Side-chain swaps in a minibinder against GldH

The starting design is a 67-residue minibinder that sets its strands against GldH, a gliding motility-associated lipoprotein from Cytophagales. All structures and binding outcomes here are computed, and none has been tested by experiment.

Target sequence: MHFLLRLLPALGVSLLLASCDANEVYEKNTDLKSPLGEPYVWAVQDKPSFEFEIPDTAQHYDVYFNVRNAADYEYYNLYVKHTLSGPNGKPLSRRLHQMLLMDPQTGEPRGNGSGDIFDHRFLALPNQKFSQTGPYKITLEQYMRQDQLRGIMAVGVRVVTHAPAGK

Starting binder: QASPEPGIVYESDNLLILLQGKKSKNGIKKVSYAIKEKKDDDDEEIIDYKEVTAEEAAELIAEEEEQ

Predicted complex (target, then binder):
Amino acid sequence: MHFLLRLLPALGVSLLLASCDANEVYEKNTDLKSPLGEPYVWAVQDKPSFEFEIPDTAQHYDVYFNVRNAADYEYYNLYVKHTLSGPNGKPLSRRLHQMLLMDPQTGEPRGNGSGDIFDHRFLALPNQKFSQTGPYKITLEQYMRQDQLRGIMAVGVRVVTHAPAGK
Amino acid sequence: QASPEPGIVYESDNLLILLQGKKSKNGIKKVSYAIKEKKDDDDEEIIDYKEVTAEEAAELIAEEEEQ
């Protein structure tokens, strides 16, 4: 009963995504809010996590970070540090990323938007190989180092299969 | 992806200098931000982060490179 009801919306979305992007393994976005519930705040201690399954170690993968910002976000850029952990909890990588949400010269918004909200997809870990099948976890942490960073509405992770170049 | 402006001015185990850009009435105002970490028995106890001038950033980098 409840399982089927939850599957129907997810299946509908998955079927649409599969017909448009058969290479997608995982995509999830998480809305951000302050510890007190104020929306669109990324607190410095808030490290949203994303668990995904790697089904095949012979494949290479591309890992994207998704960001949605409100038009009133104060900066043209966003620094994010990721931590990737393997199935046994072993840390595999931790790196700082700069994402340009607006043109650094003009301040014009980038990404896909309708005036007040802009969506971005950044290729963060290209051509990633995983040594084991199973569950992996990515955590994302804002490195703007504002105690409460305002104007980032949601963050997410998208994982797709990637055909290796050469070899 | 896009060739971004250089944002990471300096990076070591103990010091990170980042360029941030804040919107203002006259366009983009760029500022530097310093982040320092202390480690104690696998704990990162103190994170010190503040806006710095280019001169302050250079002093921090010089101190770090003397280590």

The binder's second strand hydrogen-bonds along the target's E74 to Y79 stretch. Binder I8, L16 and L18 cover target L96, while the third and fourth strands reach target Y143, R145 and D147. Each variant is built on the best design so far, called the reference. Swaps always name binder residues.

G7L replaces a first-strand glycine whose backbone hydrogen-bonds to target Y79. After the swap, predicted affinity is lower. The leucine lies against target L96, H97 and Q98, but the Y79 bond is gone, which suggests that a bulky side chain keeps the backbone from approaching closely.

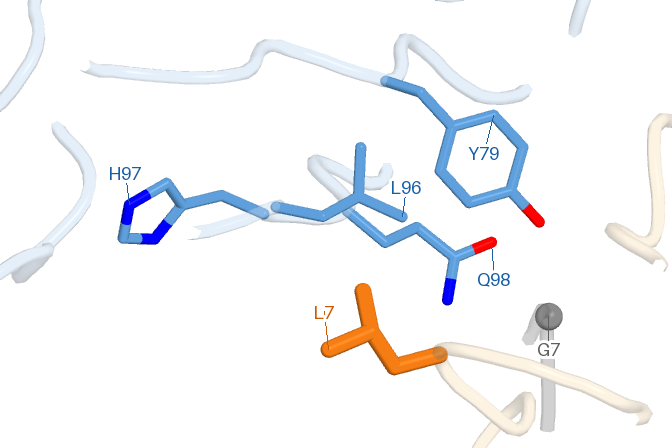
G7L beside target Y79, L96, H97 and Q98, with the old side chain gray, the new one orange and target residues blue. Each close-up shows one of several predicted models, with close polar atoms joined by dashes; a bond that most other predictions lack is treated as absent in the text.

E37N changes a third-strand glutamate that hydrogen-bonds to target Y143. The variant is predicted to bind about as well as the reference and is set aside. The asparagine makes no lasting contact, and binder Q20 loses its bond to the backbone of target M144. These bonds apparently add little in this background.

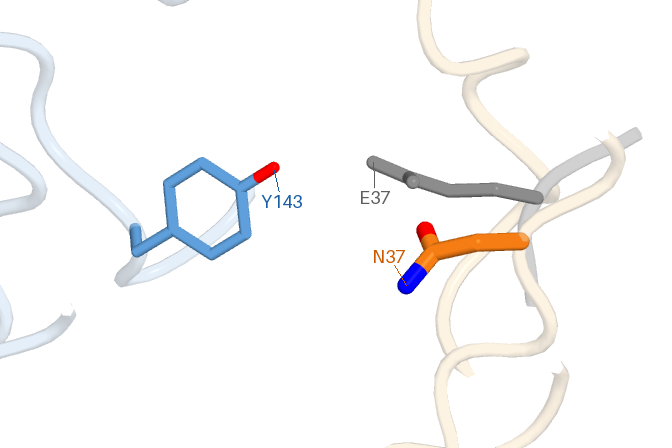
E37N with target Y143.

I8V trims a first-strand residue resting on target L96. Carrying it, the binder is essentially unchanged in modelled binding, and I8 stays. Valine only grazes L96, so a snug fit here seems dispensable.

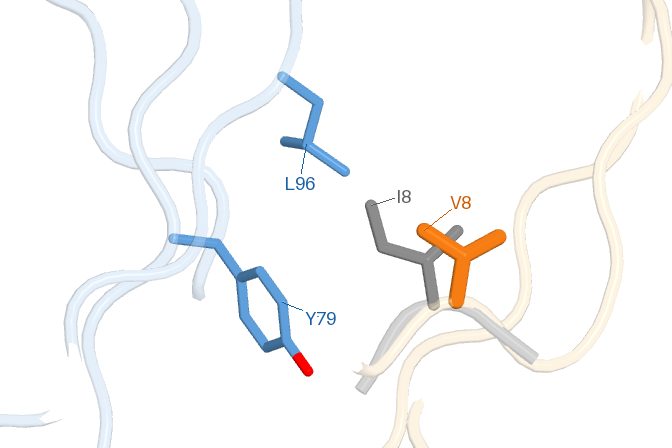
I8V with target Y79 and L96.

L19Y alters a second-strand residue whose backbone bonds to target N77 and Y79. Its predicted affinity trails that of the reference. Both bonds survive, although binder K30 leaves target Y76. The larger ring may disturb its neighbours, but the contacts offer no firm explanation.

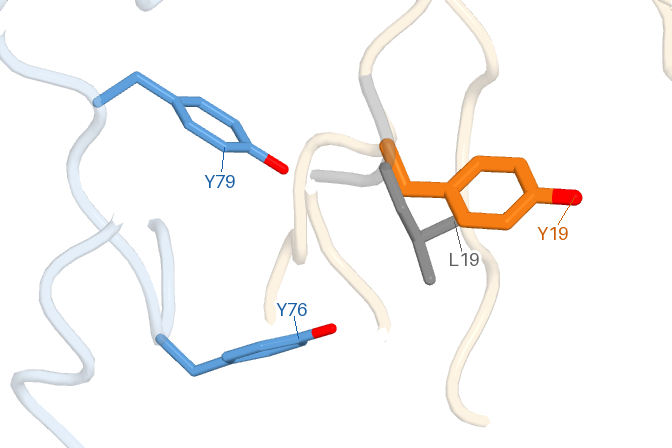
L19Y with target Y76 and Y79.

I28P replaces a third-strand isoleucine lying against target Y76 and G107. The predicted outcome is an improvement, and this becomes the reference. Proline keeps the Y76 contact, and binder G21 gains a backbone bond to target N77, though K30 leaves Y76. The rigid ring may help hold the adjacent strand in a pairing position.

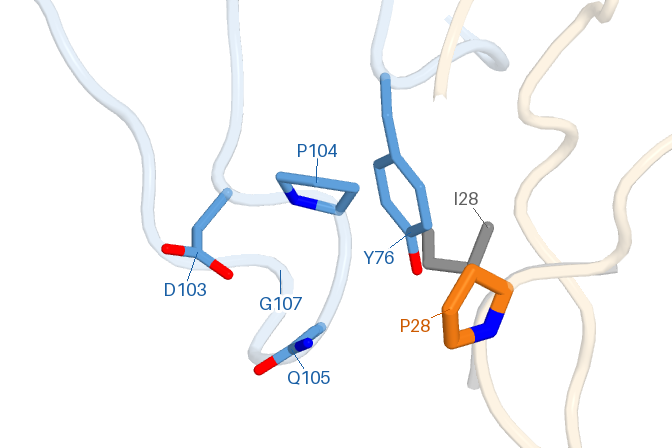
I28P with target Y76, D103, P104, Q105 and G107.

Y49R changes a fourth-strand tyrosine that leans on target R145 and hydrogen-bonds to D147. After this swap, computed affinity is higher, and R49 is carried forward. The arginine still lies along R145, bonds to its backbone and forms a salt bridge with D147. Binder E37 also gains a salt bridge to R145 and settles against Y143, while binder Y33 and I35 lose contacts there. Better charge pairing around this target loop is the likely benefit.

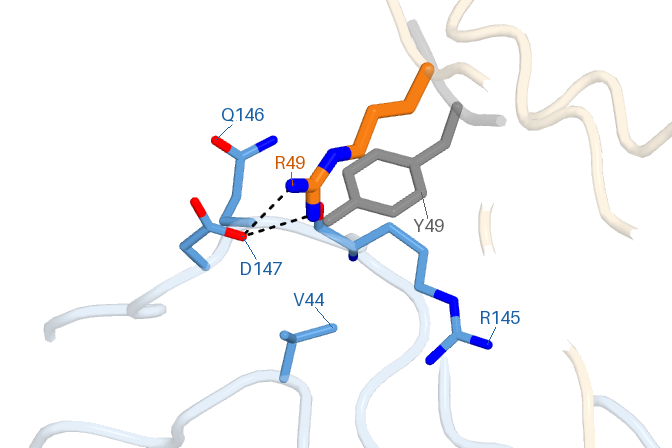
Y49R with target V44, R145, Q146 and D147.

E37D shortens the glutamate that now engages both target Y143 and R145. The variant is predicted to be the weaker binder. Aspartate keeps the R145 salt bridge but loses Y143. Despite new pairings elsewhere, binder D43 also parts from target K47, and binder E44 from K81 and R94. In this background, reach seems to matter as well as charge.

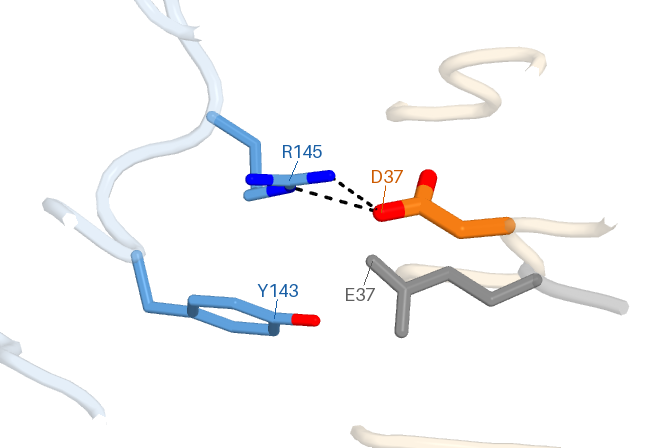
E37D with target Y143 and R145.

G7I+D43N+E44S changes the glycine bonded to target Y79 and two acids: loop residue D43, paired with target K47, and fourth-strand E44, paired with K81 and R94 but close to the like-charged E141. The binder is heavily impaired in predicted binding. I7 touches Y79, L96 and Q98 without the backbone bond, N43 hardly reaches K47, and S44 bonds to R145 instead. Lost salt bridges and crowding at position 7 could both contribute, and the variant cannot separate them.

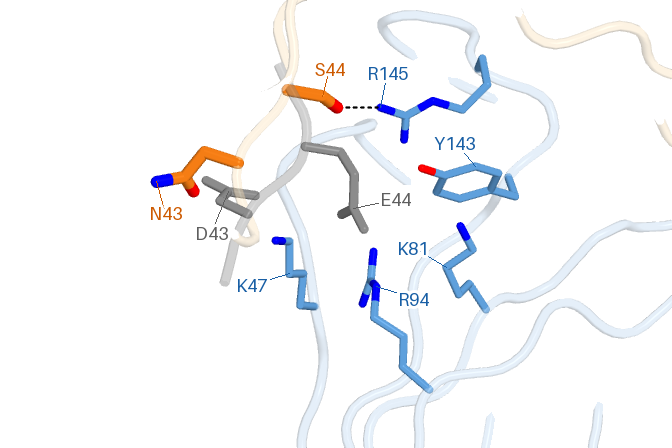
E44S and D43N with target K47, K81, R94, Y143 and R145.

E11K+L19R+Q20R adds positive charge to the first two strands. E11 only brushes target L96, L19 bonds through its backbone to N77 and Y79, and Q20 contacts Y75 and M144. Predicted affinity falls far short of the reference. The binder has no reliable modelled placement, so neither new contacts nor individual blame can be assigned.

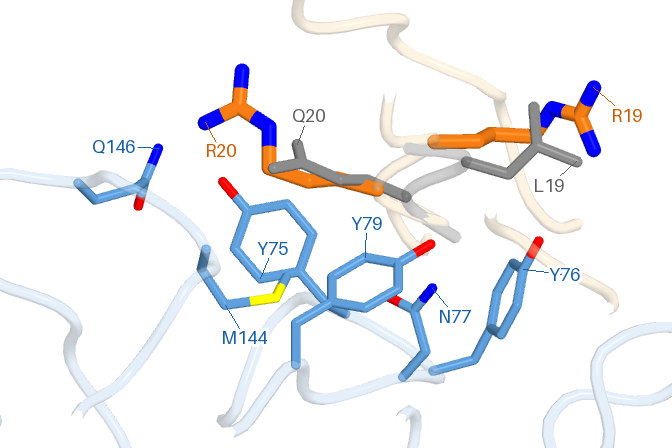
Q20R and L19R with target Y75, Y76, N77, Y79, M144 and Q146.

Y33V removes a third-strand ring that only skims target M144, R145 and Q146. The result is a large predicted loss. Valine has no persistent target contact, and the salt bridges from binder D43 to target K47 and binder R49 to target D147 disappear. The tyrosine's own contacts are too light to explain this, so it may be supporting the binder's shape.

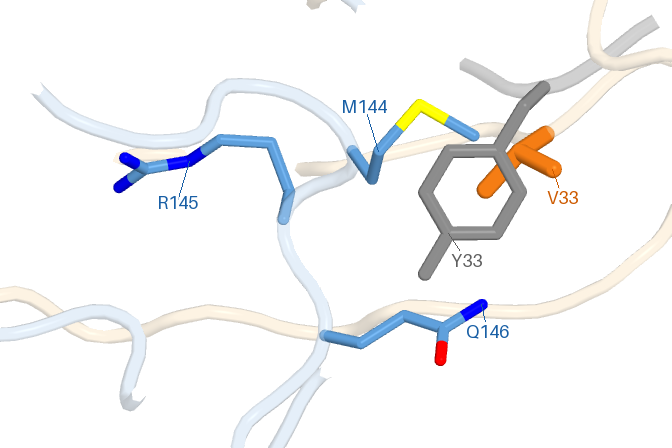
Y33V with target M144, R145 and Q146.

E37R reverses the charge of the glutamate held by target Y143 and R145. After the swap, modelled affinity is lower. The arginine finds no stable partner, and binder D43 and E44 lose target K47 and R94 respectively. Loss of the pairing with R145 probably unsettles the neighbouring acids.

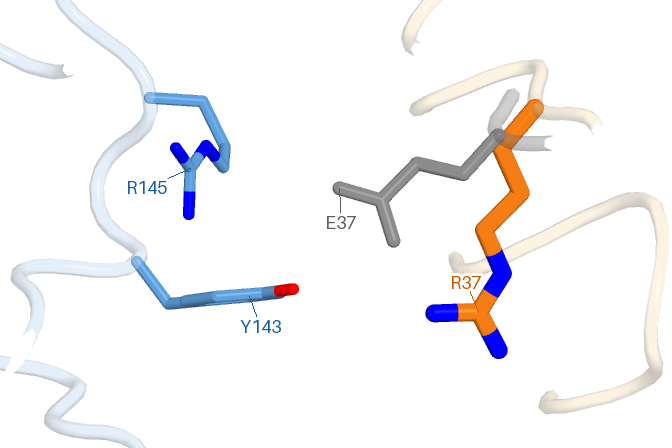
E37R with target Y143 and R145.

Q20N+G21A+D40N changes two second-strand residues and a loop aspartate with no steady partner. Q20 contacts target Y75 and M144, and the G21 backbone bonds to Y76 and N77. The variant is predicted to be the stronger binder and becomes the reference. N20 keeps only Y75, A21 retains the backbone bonds while adding contact with Y76, and N40 remains free. Binder P6 gains target N77 and P104, and G7 bonds to Q98, while P28 leaves P104 to T106. The alanine's methyl group could be filling space beside Y76, but no swap is tested alone.

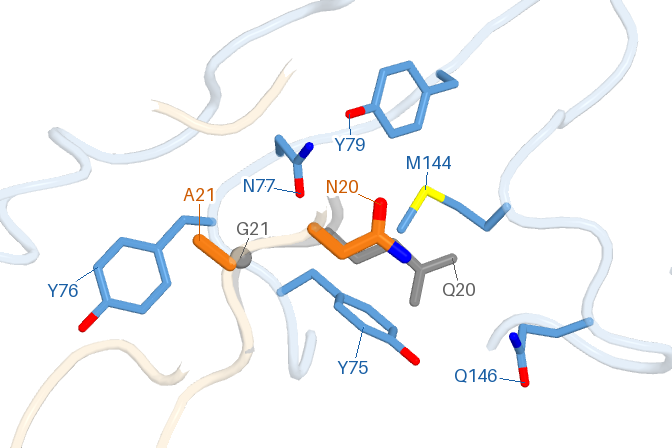
G21A and Q20N with target Y75, Y76, N77, Y79, M144 and Q146.

E44D shortens the acid that pairs with target K81 and R94 and now also hydrogen-bonds to Y143. Carrying it, the binder is impaired in predicted binding. All those interactions persist, so the cause is unclear. One possibility is repulsion, since binder D43 now sits near target E141, as E44 did before.

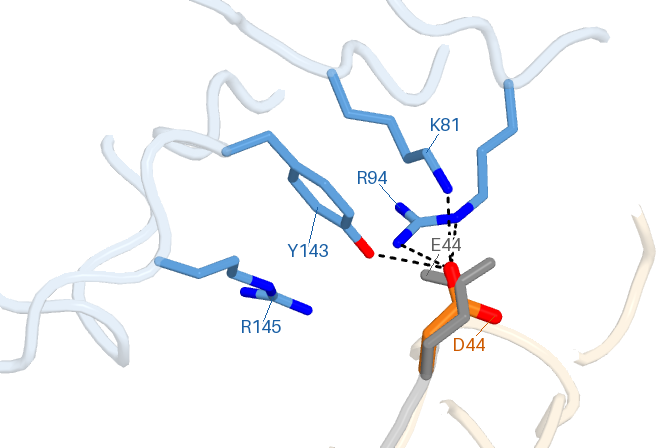
E44D with target K81, R94, Y143 and R145.

K23R replaces a second-strand lysine that bonds to the backbone of target A71, Y73 and E74 and rests against E74, Y76 and M102. Its computed affinity roughly equals that of the reference, which keeps K23. Arginine holds on to Y73, E74 and Y76, trading A71 and M102 for D72. Either long, basic side chain appears able to serve this loop's backbone carbonyls.

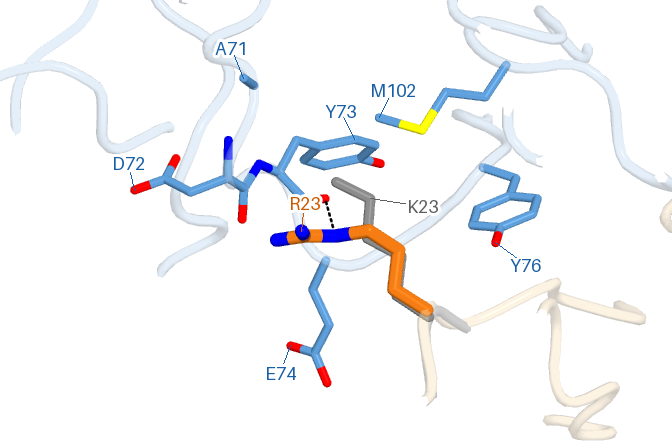
K23R with target A71, D72, Y73, E74, Y76 and M102.

P6L+L18A+R49L changes a loop proline touching target N77, Q98 and P104, a second-strand leucine against Y79, and the arginine engaging R145 and D147. The predicted outcome is a large loss. L6 keeps its partners and adds L100, and A18 still meets Y79, but L49 barely reaches R145 and cannot pair with D147. Binder A21 also loses its bond to target N77. The missing salt bridge is a plausible cause, though the other swaps may share responsibility.

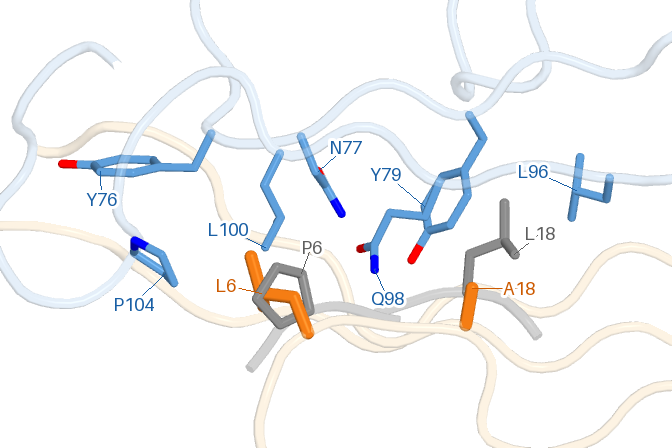
P6L and L18A with target Y76, N77, Y79, L96, Q98, L100 and P104.

E5I+N20E+G27H alters two loop residues, E5 lightly touching target P104 and G27 lightly touching Y76, along with N20, which rests on Y75. After these swaps, predicted affinity is far lower. I5 and H27 remain marginal contacts, and E20 meets Y75 and M144. New contacts form around target R145, but binder P6 loses N77 and P104, and G7 its bond to Q98. The binder's N-terminal segment may have shifted, with no single swap clearly responsible.

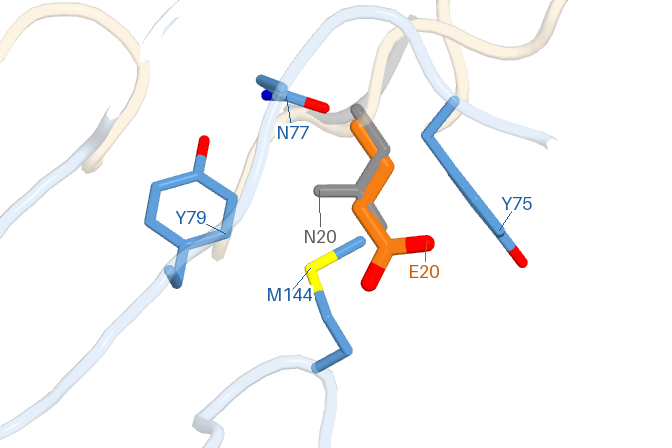
N20E with target Y75, N77, Y79 and M144.

E37L puts a hydrophobic side chain in place of the glutamate bound to target Y143 and R145. The variant is predicted to be much the weaker binder. Leucine makes no lasting contact, and binder D43 and E44 again lose target K47 and R94, although binder Y33 moves onto R145. Asparagine was tolerated before E37 paired with R145, but every replacement since fares worse, suggesting that its value depends on the network formed after Y49R.

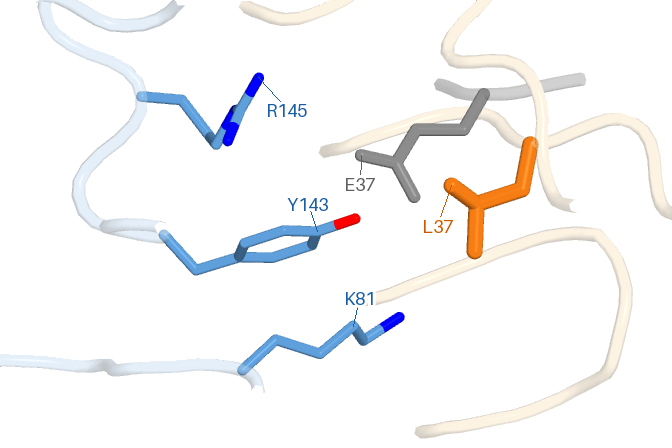
E37L with target K81, Y143 and R145.

The best design carries Q20N+G21A+I28P+D40N+Y49R. It is predicted to bind far better than the start, with a confidently modelled interface.

Final binder: QASPEPGIVYESDNLLILLNAKKSKNGPKKVSYAIKEKKNDDDEEIIDRKEVTAEEAAELIAEEEEQ

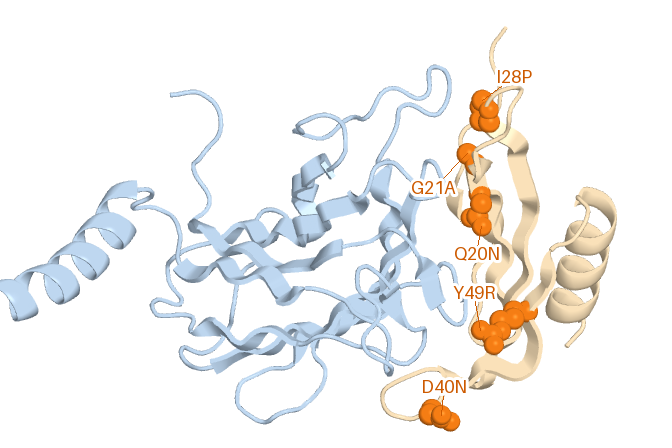
The final complex, with the target pale blue, the binder pale orange and side chains that differ from the start as orange spheres.

Against this target, the predictions favor a binder whose backbone lies close along target E74 to Y79, using binder positions 19, 21 and 23, with glycine at 7 leaving room to bond to Y79 and Q98. Target Y76 suits compact nonpolar neighbours: proline at 28 and, on less direct evidence, alanine at 21. Position 23 accepts lysine or arginine. Hydrophobic residues at 8, 16 and 18 cover target Y79 and L96, with valine tolerated at 8.

Across the rest of the interface, the predictions favor matched charges of sufficient reach: arginine at binder 49 for target D147, glutamate at 37 for Y143 and R145, and glutamate at 44 for K81 and R94. Aspartate at 43 supplies the partner for K47, though it is never swapped alone. They disfavor bulk at 7, tyrosine at 19, shorter acids at 37 or 44, a basic or hydrophobic residue at 37, and trimming Y33 to valine, however little that ring appears to touch the target.